# Reshaping a helical minibinder against a bacterial Smr domain protein

The starting design was a 75-residue minibinder that laid its first and third helices against a largely helical patch on its target, a bacterial Smr domain-containing protein.

Target sequence: MSRHDRDPKRKSPPPRQTDWVAPTFQERQVDKAKRLALETGALSLDQELALAAFDRSLPQVDFHGLTRGDVPFEIDRLVRENPGRCVRIIYGHGRGIMANEVMSYVHRMQIRRNSPVLGLREDANMASVIVRVK

Starting design: NQRSSSESKETKEFVRIMIEIYESLVENIKDGSKRKKVRKLIRRLRRALKRNDDEQARKLIEEIEDLLEEFLADQ

Predicted structure:
């Protein structure tokens, strides 16, 4: 089947054995909207945070299986490593002890002099928080 | 039933946020007629959201984004 060598034609895509997953409808539309907004102006901070909730590629930390003692180190690291972008901090559903610990820490970080936190938004499912880093 | 409640809330939130974004973007269309066309679709999307018509909402989102891309690129 060397016929496919003559044209740039669509080959069978490689099997999906990588970490990459095809974008969902929501992800495609969010990505297009972000691109259009950046080309014509800027998203507001609230809009940027809201759209980030639908971005599965954000840098993130997941506190399932970690302890409250890990919160300062992991959040400081995540924030330090990701200037200028949104990050996701996952703590689980409900109003558990970890959710309270994370939110308390992020709020304390936000009110510091020279805070690295530009803004934050809890996900609608109350299982994570999105933080926009300065 | 249970799936419906959680997924419906998340889908409604997505559509609501996309409406907010489109309402901001549509104001950048310089041609009044084109801008009015997209605004009409956004109103239909709000109605689809109110009626929980997910299929219509999906179709309208695709159409709005295609038109925004076309109309914003042409100016």
């Amino acid at each position: 089947m060397s016929r496919h060598d003559r044209d740039p034609k669509r080959k069978s895509p490689p099997p999906r054995q990588t970490d990459w997953v095809a974008p969902t409808f929501q992800e495609r539309q969010v990505d297009k909207a972000k691109r259009l907004a950046l080309e014509t102006g800027a998203l507001s901070l609230d809009q940027e945070l809201a759209l980030a909730a639908f971005d599965r590629s954000l840098p993130q930390v997941d506190f399932h299986g970690l302890t409250r003692g890990d919160v300062p180190f992991e959040i400081d690291r995540l924030v330090r490593e990701n200037p200028g972008r949104c990050v996701r901090i996952i703590y689980g559903h409900g109003r558990g002890i970890m959710a309270n610990e994370v939110m308390s820490y992020v709020h304390r970080m936000q009110i510091r002099r020279n805070s690295p936190v530009l803004g934050l938004r809890e996900d609608a499912n109350m299982a994570s928080v999105i933080v926009r880093v300065k | 039933n249970q799936r419906s409640s959680s997924e419906s809330k998340e889908t409604k939130e997505f559509v609501r946020i996309m409406i907010e974004i489109y309402e901001s973007l549509v104001e950048n269309i310089k041609d009044g007629s084109k801008r009015k066309k997209v605004r009409k679709l956004i109103r239909r999307l709000r109605r689809a959201l109110k009626r929980n018509d997910d299929e219509q909402a999906r179709k309208l989102i695709e159409e709005i984004e295609d038109l925004l891309e076309e109309f914003l690129a042409d100016q």

On helix 1, the binder's Phe14, Ile17, Met18, Ile21 and Leu25 formed a hydrophobic stripe against target residues including Val30, Leu36, Ala50, Leu51 and Phe54. Helix 3 covered the target's Phe25 and Gln29 and offered acidic side chains to its Lys32 and Arg35.

All structures and binding effects here were computed, and none has been tested experimentally. Each candidate changed the binder's parent sequence, meaning the best design up to that point.

## 1. Lys9 to Phe and Glu62 to Phe

Versus the parent sequence, this pair was predicted to bind far worse. Phe9 settled on the target's Ala124, which lysine had only grazed, and Phe62 added the target's Gln29 to an existing contact with Phe25. However, the binder's Asn28 lost its hydrogen bond to the target's Thr40. Both changes were dropped.

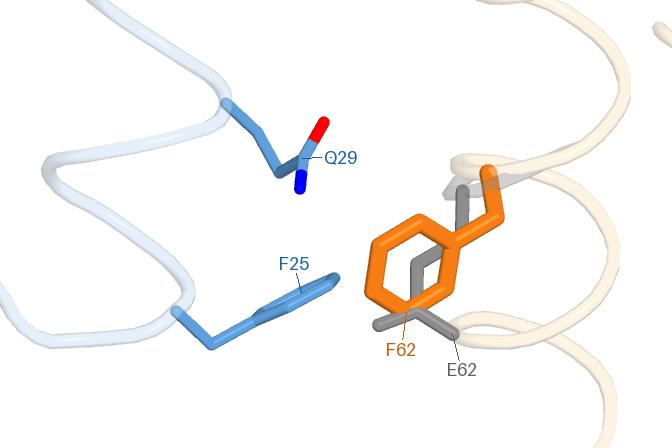
Glu62 to Phe beside the target's Phe25 and Gln29, with the old side chain gray, the new one orange and target residues blue. Throughout, dashed lines are the polar contacts of just the one model drawn; a bond that most other predictions lack is treated as absent in the text.

## 2. Leu72 to Glu

Incorporating Glu72 was expected to reduce affinity. Leucine on helix 3 had rested on the target's Thr40, whereas glutamate lay against Leu36 and near Glu39. Trading a hydrophobic contact for repulsion between acids probably explained the loss, and Leu72 stayed.

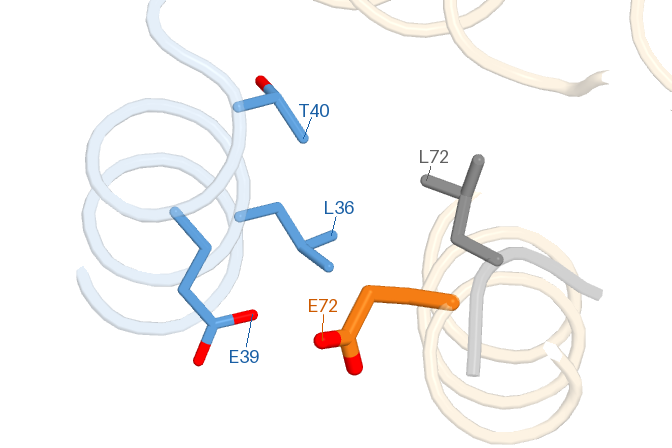
Leu72 to Glu, with the target's Leu36, Glu39 and Thr40.

## 3. Met18 to Ile and Arg58 to His

The predicted verdict on this variant was strongly detrimental. Methionine had packed against the target's Gln29 and Val30, but the shorter, beta-branched isoleucine only brushed its neighbors. His58 still met the target's Phe25 and removed a like-charge encounter with Arg28. Poorer fit at position 18 was a plausible but unproven cause, and neither change was kept.

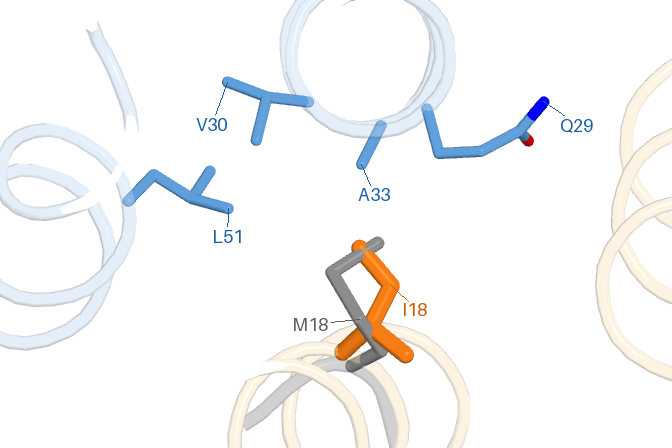
Met18 to Ile, with the target's Gln29, Val30, Ala33 and Leu51.

## 4. Glu62 to Pro and Glu65 to Arg

In the model, these changes rendered the binder less sticky toward the target. Arg65 hydrogen-bonded to the target's Gln29 but put positive charge beside Lys32, which lost its salt bridges to the binder's Asp66 and Glu69. Pro62 still touched the target's Phe25, though proline tends to strain helices. Either could have hurt, and both were discarded.

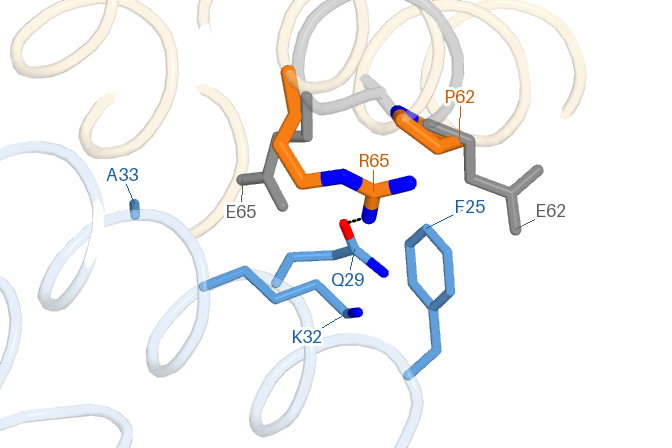
Glu65 to Arg and Glu62 to Pro, with the target's Phe25, Gln29, Lys32 and Ala33.

## 5. Phe14 to Trp and Leu68 to Glu

Against the parent sequence, this candidate was computed to bind much worse. Tryptophan kept phenylalanine's contacts with the target's Gln26 and Phe54 and spread to Phe25, Gln29 and Val30. Glu68 gave up a faint contact with the target's Leu36, and the binder's Glu13 lost its salt bridge to the target's Arg121. Wider contact did not rescue the pair, which was set aside.

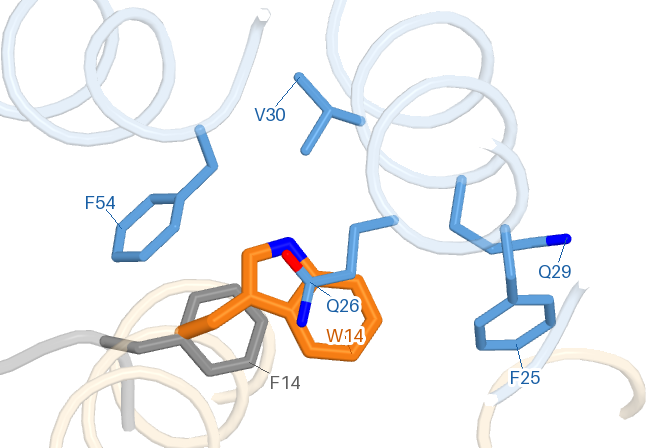
Phe14 to Trp, with the target's Phe25, Gln26, Gln29, Val30 and Phe54.

## 6. Arg58 to Glu and Glu62 to Phe

Introducing these changes lowered predicted affinity. Glu58 remained on the target's Phe25 and removed the repulsion with Arg28, but Phe62 left Phe25 and barely reached Gln29. As in candidate 1, which shared Phe62, the binder's Asn28 lost its hydrogen bond to the target's Thr40. The parent sequence stood.

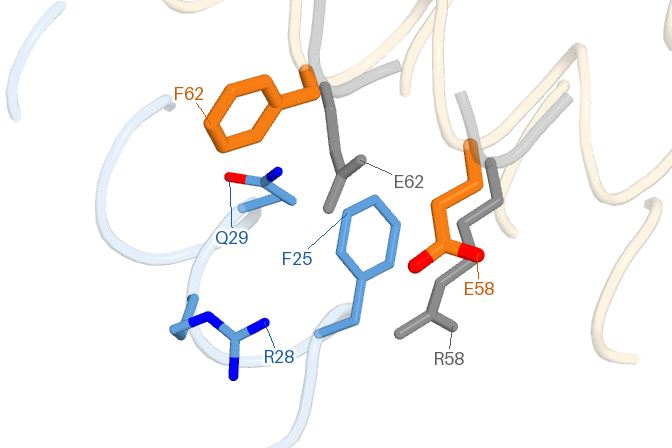
Arg58 to Glu and Glu62 to Phe, with the target's Phe25, Arg28 and Gln29.

## 7. Phe14 to Tyr and Leu68 to Tyr

The double tyrosine variant was judged highly detrimental to predicted binding. Tyr14 kept the target's Gln26 and Phe54 without gaining a hydrogen bond there, and Tyr68 pressed more firmly on Leu36. Meanwhile the binder's Met18, Leu25 and Glu69 each lost packing, suggesting that the added bulk disturbed the fit. Neither tyrosine was retained.

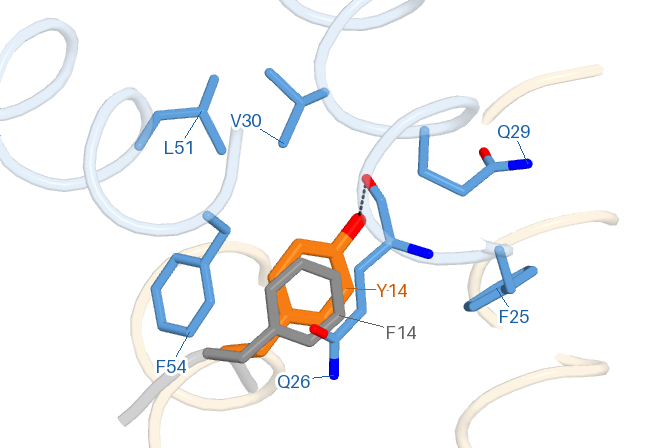
Phe14 to Tyr, with the target's Phe25, Gln26, Gln29, Val30, Leu51 and Phe54.

## 8. Glu20 to Asp

As modeled, Asp20 made the binder stickier. Glutamate on helix 1 had hardly touched the target's Gln47, while aspartate, one carbon shorter, packed against it and formed a hydrogen bond. The binder's Ser24 also bonded to that glutamine. These gains apparently outweighed losses at the binder's Ile21, Leu25 and Asn28, and Asp20 entered the parent sequence.

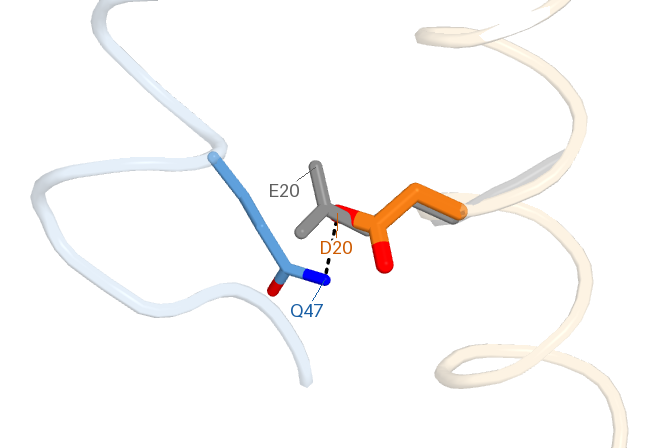
Glu20 to Asp, with the target's Gln47.

## 9. Arg58 to His and Glu65 to Phe

This pair was predicted to bind about as well as the parent sequence. His58 preserved the contact with the target's Phe25. Phe65 extended glutamate's footprint on the target's Gln29 and Lys32 to Ala33 and Leu36, but the binder's Asp66 and Glu69 lost their salt bridges to Lys32. Gains and losses may have canceled, and the pair was not adopted.

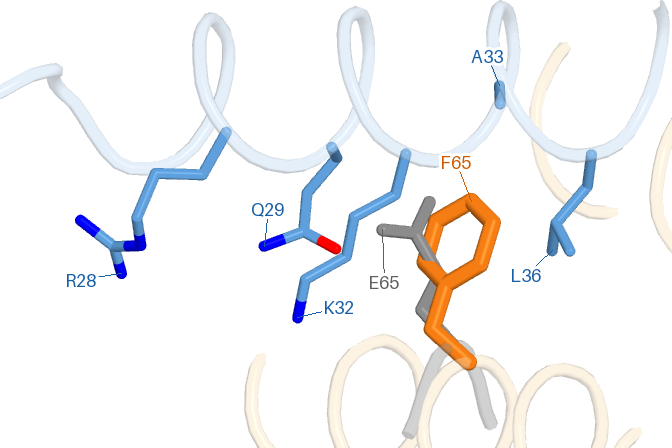
Glu65 to Phe, with the target's Arg28, Gln29, Lys32, Ala33 and Leu36.

## 10. Asn28 to Lys and Glu65 to Phe

Incorporating this pair boosted computed affinity. At position 28 on helix 1, contact moved from the target's Thr40 to Ala42, in a loop. Phe65 again covered the target's Gln29, Lys32, Ala33 and Leu36, a surface with enough hydrocarbon to suit a ring, at the cost of the Lys32 salt bridges. Candidate 9 differed at both 28 and 58, so credit could not be assigned to one change. Both were carried forward.

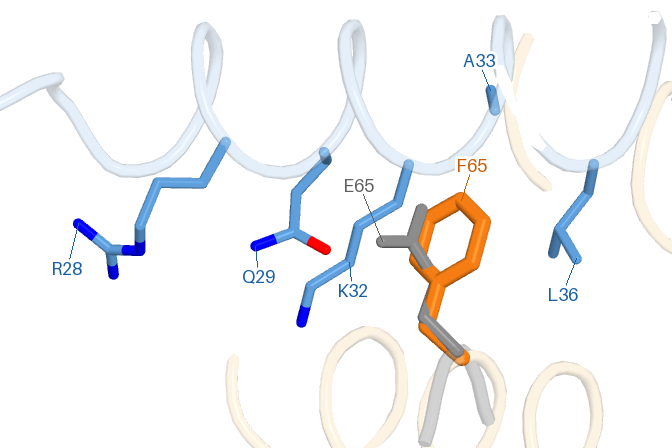
Glu65 to Phe, with the target's Arg28, Gln29, Lys32, Ala33 and Leu36.

## 11. Met18 to Leu

The modeled verdict on Leu18 was beneficial. Methionine by now only skimmed the target's Gln29 and Leu51, and leucine skimmed just Gln29, so direct contacts explained little. The binder's Phe14 did gain packing on the target's Val30, hinting that leucine helped seat its neighbor. Leu18 joined the parent sequence.

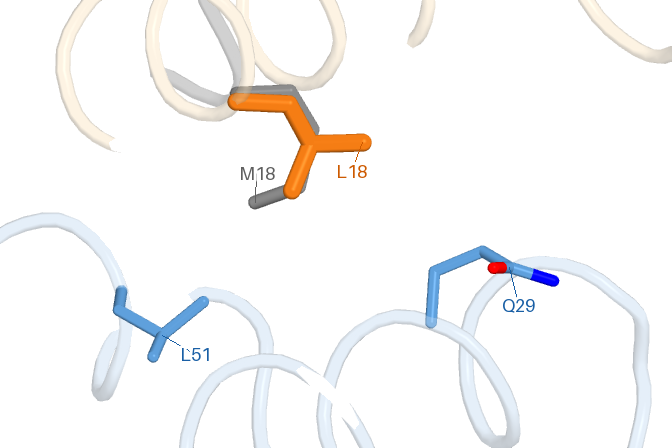
Met18 to Leu, with the target's Gln29 and Leu51.

## 12. Ile17 to Phe

In the prediction, Phe17 left the binder less sticky. The ring added the target's Leu51 to isoleucine's contacts with Ala50 and Phe54. However, the binder's Glu13 came off the target's Phe54, and its Asp20 lost packing and a backbone hydrogen bond with the target's Gln47. The ring was probably too large, so Ile17 remained.

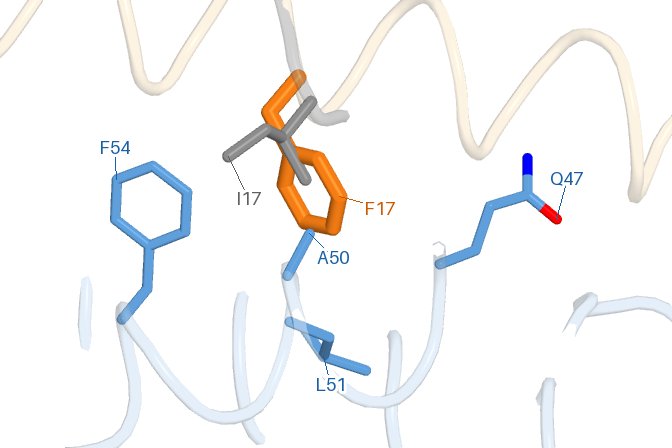
Ile17 to Phe, with the target's Gln47, Ala50, Leu51 and Phe54.

## 13. Arg58 to Trp and Ile61 to Trp

Relative to the parent sequence, these tryptophans were expected to bind far worse. Both reached the target's Trp20, and Trp61 exchanged packing on its Phe25 and Gln29 for a hydrogen bond to Gln29. The binder shifted, and its Phe14, Asp20 and Glu62 lost packing, as though the rings had forced it out of place. Both changes were rejected.

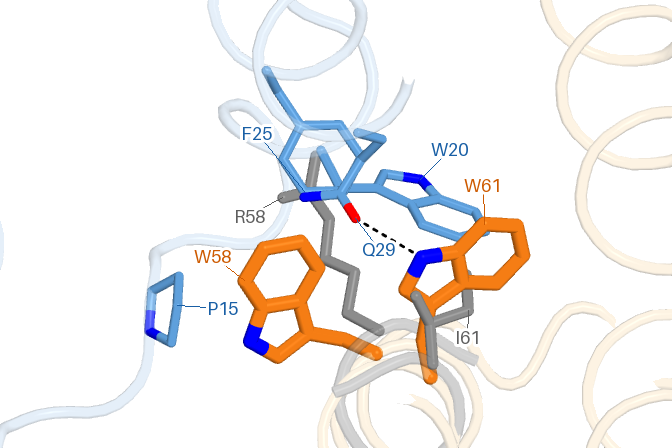
Arg58 to Trp and Ile61 to Trp, with the target's Pro15, Trp20, Phe25 and Gln29 and the old binder laid onto the new pose.

## 14. Glu62 to Gln and Leu68 to Phe

Making these changes left predicted affinity about the same. Gln62 stayed on the target's Phe25 but lacked the salt bridge glutamate had by now formed with Arg28, suggesting that this bridge was dispensable. Phe68, like leucine, only grazed the target's Leu36, and the binder's Glu69 and Leu72 lost packing. The parent sequence was unchanged.

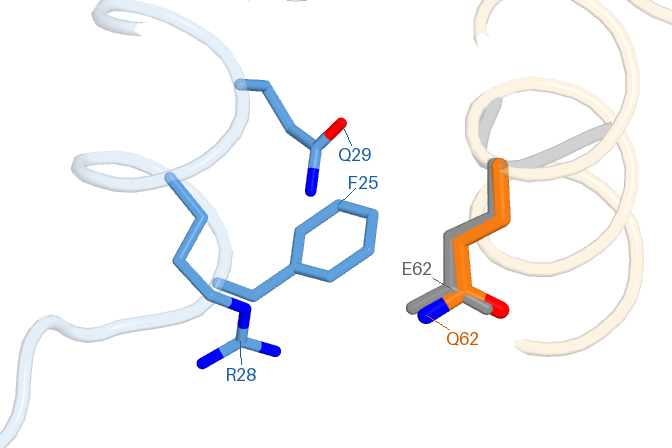
Glu62 to Gln, with the target's Phe25, Arg28 and Gln29.

## 15. Asp20 to Lys and Glu69 to Gln

The computed verdict on this pair was severely detrimental. The long lysine lost aspartate's hydrogen bonding to the target's Gln47. Neutral Gln69 gave up the salt bridge to the target's Arg35 and most of the contact with Leu36. Polar attachments thus went on both helices, with the cost of each unresolved, and neither change survived.

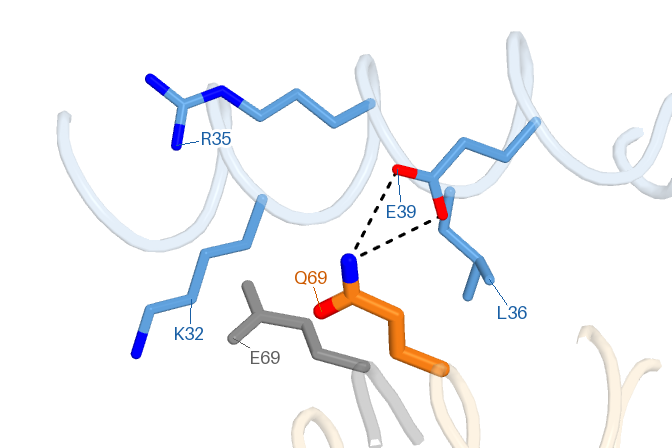
Glu69 to Gln, with the target's Lys32, Arg35, Leu36 and Glu39.

## 16. Glu10 to Asp

In the model, Asp10 made the binder no more or less sticky. The shorter acid barely reached the target's Phe54, on which glutamate had rested, so this contact early in helix 1 seemed to matter little. Glu10 stayed.

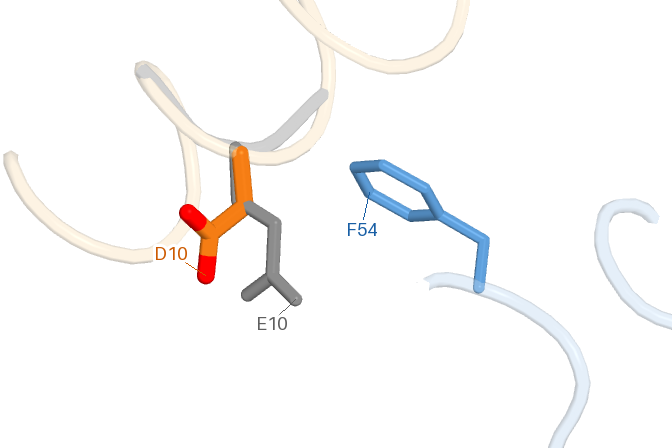
Glu10 to Asp, with the target's Phe54.

## 17. Glu62 to Tyr

Versus the parent sequence, Tyr62 was predicted to bind worse. It kept the target's Phe25 but lost the salt bridge to Arg28. Glutamine had lost that bridge too without evident harm, while both Phe62 candidates had fared poorly, so aromatic bulk seemed the likelier problem. Glu62 was retained.

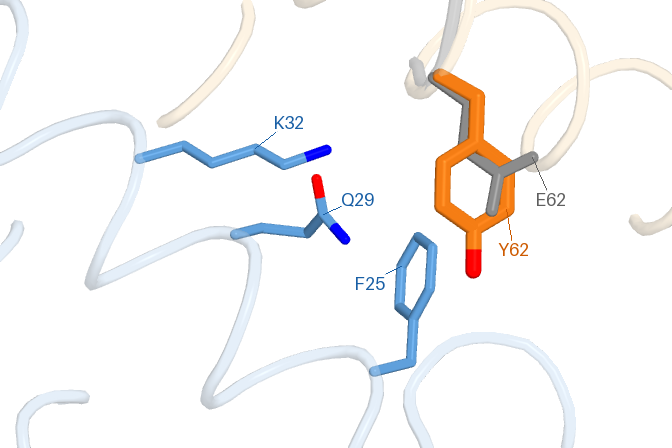
Glu62 to Tyr, with the target's Phe25, Gln29 and Lys32 and the old binder laid onto the new pose.

## 18. Ile17 to Tyr

Incorporating Tyr17 was expected to reduce affinity sharply. It added packing on the target's Leu51 and hydrogen bonds to the backbone of Gln47 and Leu51. Yet the binder's Glu13 and Asp20 lost the same contacts as with Phe17, again suggesting that a ring here pushed its neighbors off the target. Isoleucine stayed.

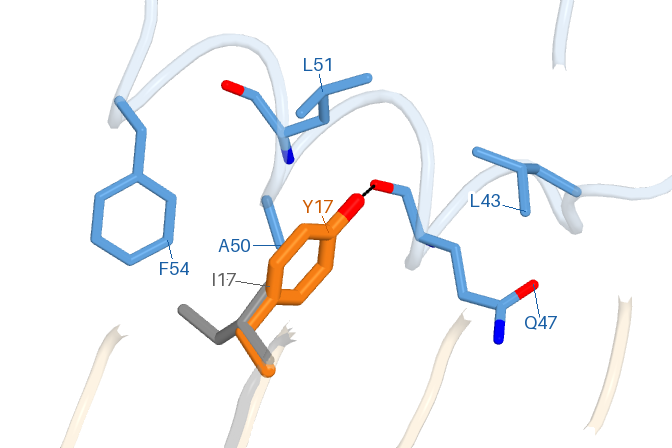
Ile17 to Tyr, with the target's Leu43, Gln47, Ala50, Leu51 and Phe54 and the old binder laid onto the new pose.

## 19. Asp20 to Ser

The predicted verdict on Ser20 was inconsequential. Serine preserved aspartate's hydrogen bonding to the target's Gln47 while losing the packing. A short hydrogen-bonding side chain therefore appeared to matter more than negative charge. Asp20 remained.

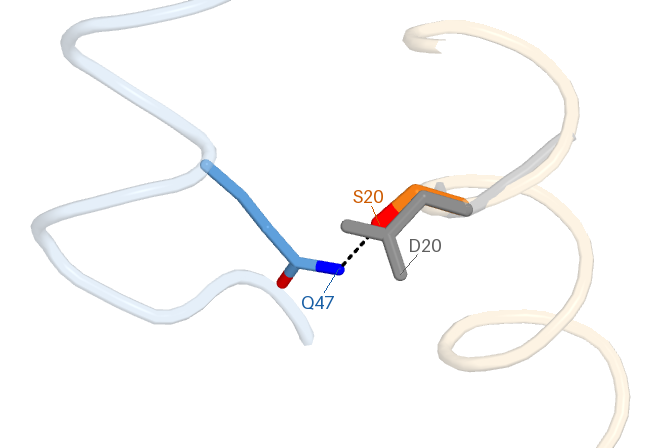
Asp20 to Ser, with the target's Gln47.

## The final design and what the target wants

Candidate 11 was the best overall, carrying Met18 to Leu, Glu20 to Asp, Asn28 to Lys and Glu65 to Phe. It had a confidently modeled interface and was predicted to bind far better than the starting design.

Final design: NQRSSSESKETKEFVRILIDIYESLVEKIKDGSKRKKVRKLIRRLRRALKRNDDEQARKLIEEIFDLLEEFLADQ

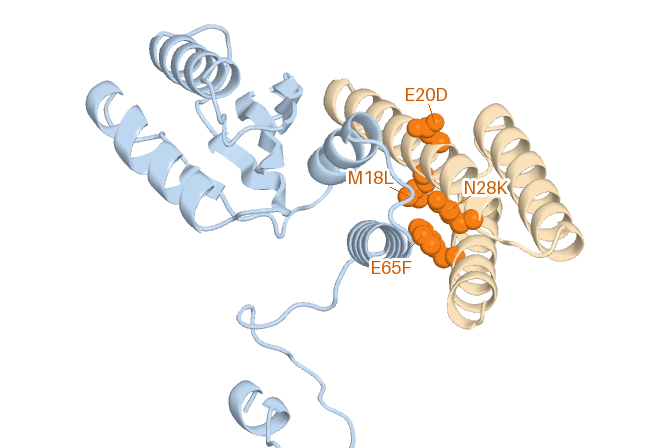
The final complex, with the target pale blue, the binder pale orange and side chains that differ from the start as orange spheres.

On helix 1, the predictions favored a hydrophobic stripe of Phe14, Ile17, Ile21 and Leu25, covering the target's Val30, Leu36, Leu43, Ala50, Leu51 and Phe54, with leucine beside it at 18. Position 20 called for a short polar residue, aspartate or serine, to join Ser24 in hydrogen bonding to the target's Gln47.

On helix 3, the favored design placed Arg58, Ile61 and Glu62 around the target's Phe25, an acid at 69 opposite its Arg35, and leucine at 72 on its Thr40. Phe65, lying across the target's Ala33 and Leu36, was favored in combination with the binder's Lys28.

The predictions argued against aromatic rings at binder positions 17 and 62, and against an acid at 72 near the target's Glu39. Larger rings at 14, tryptophans at 58 and 61, isoleucine at 18, lysine at 20, proline at 62 and arginine at 65 were also disfavored, though only in paired changes. Overall, the models favored side chains that fitted without displacing their neighbors over those that simply touched more of the target.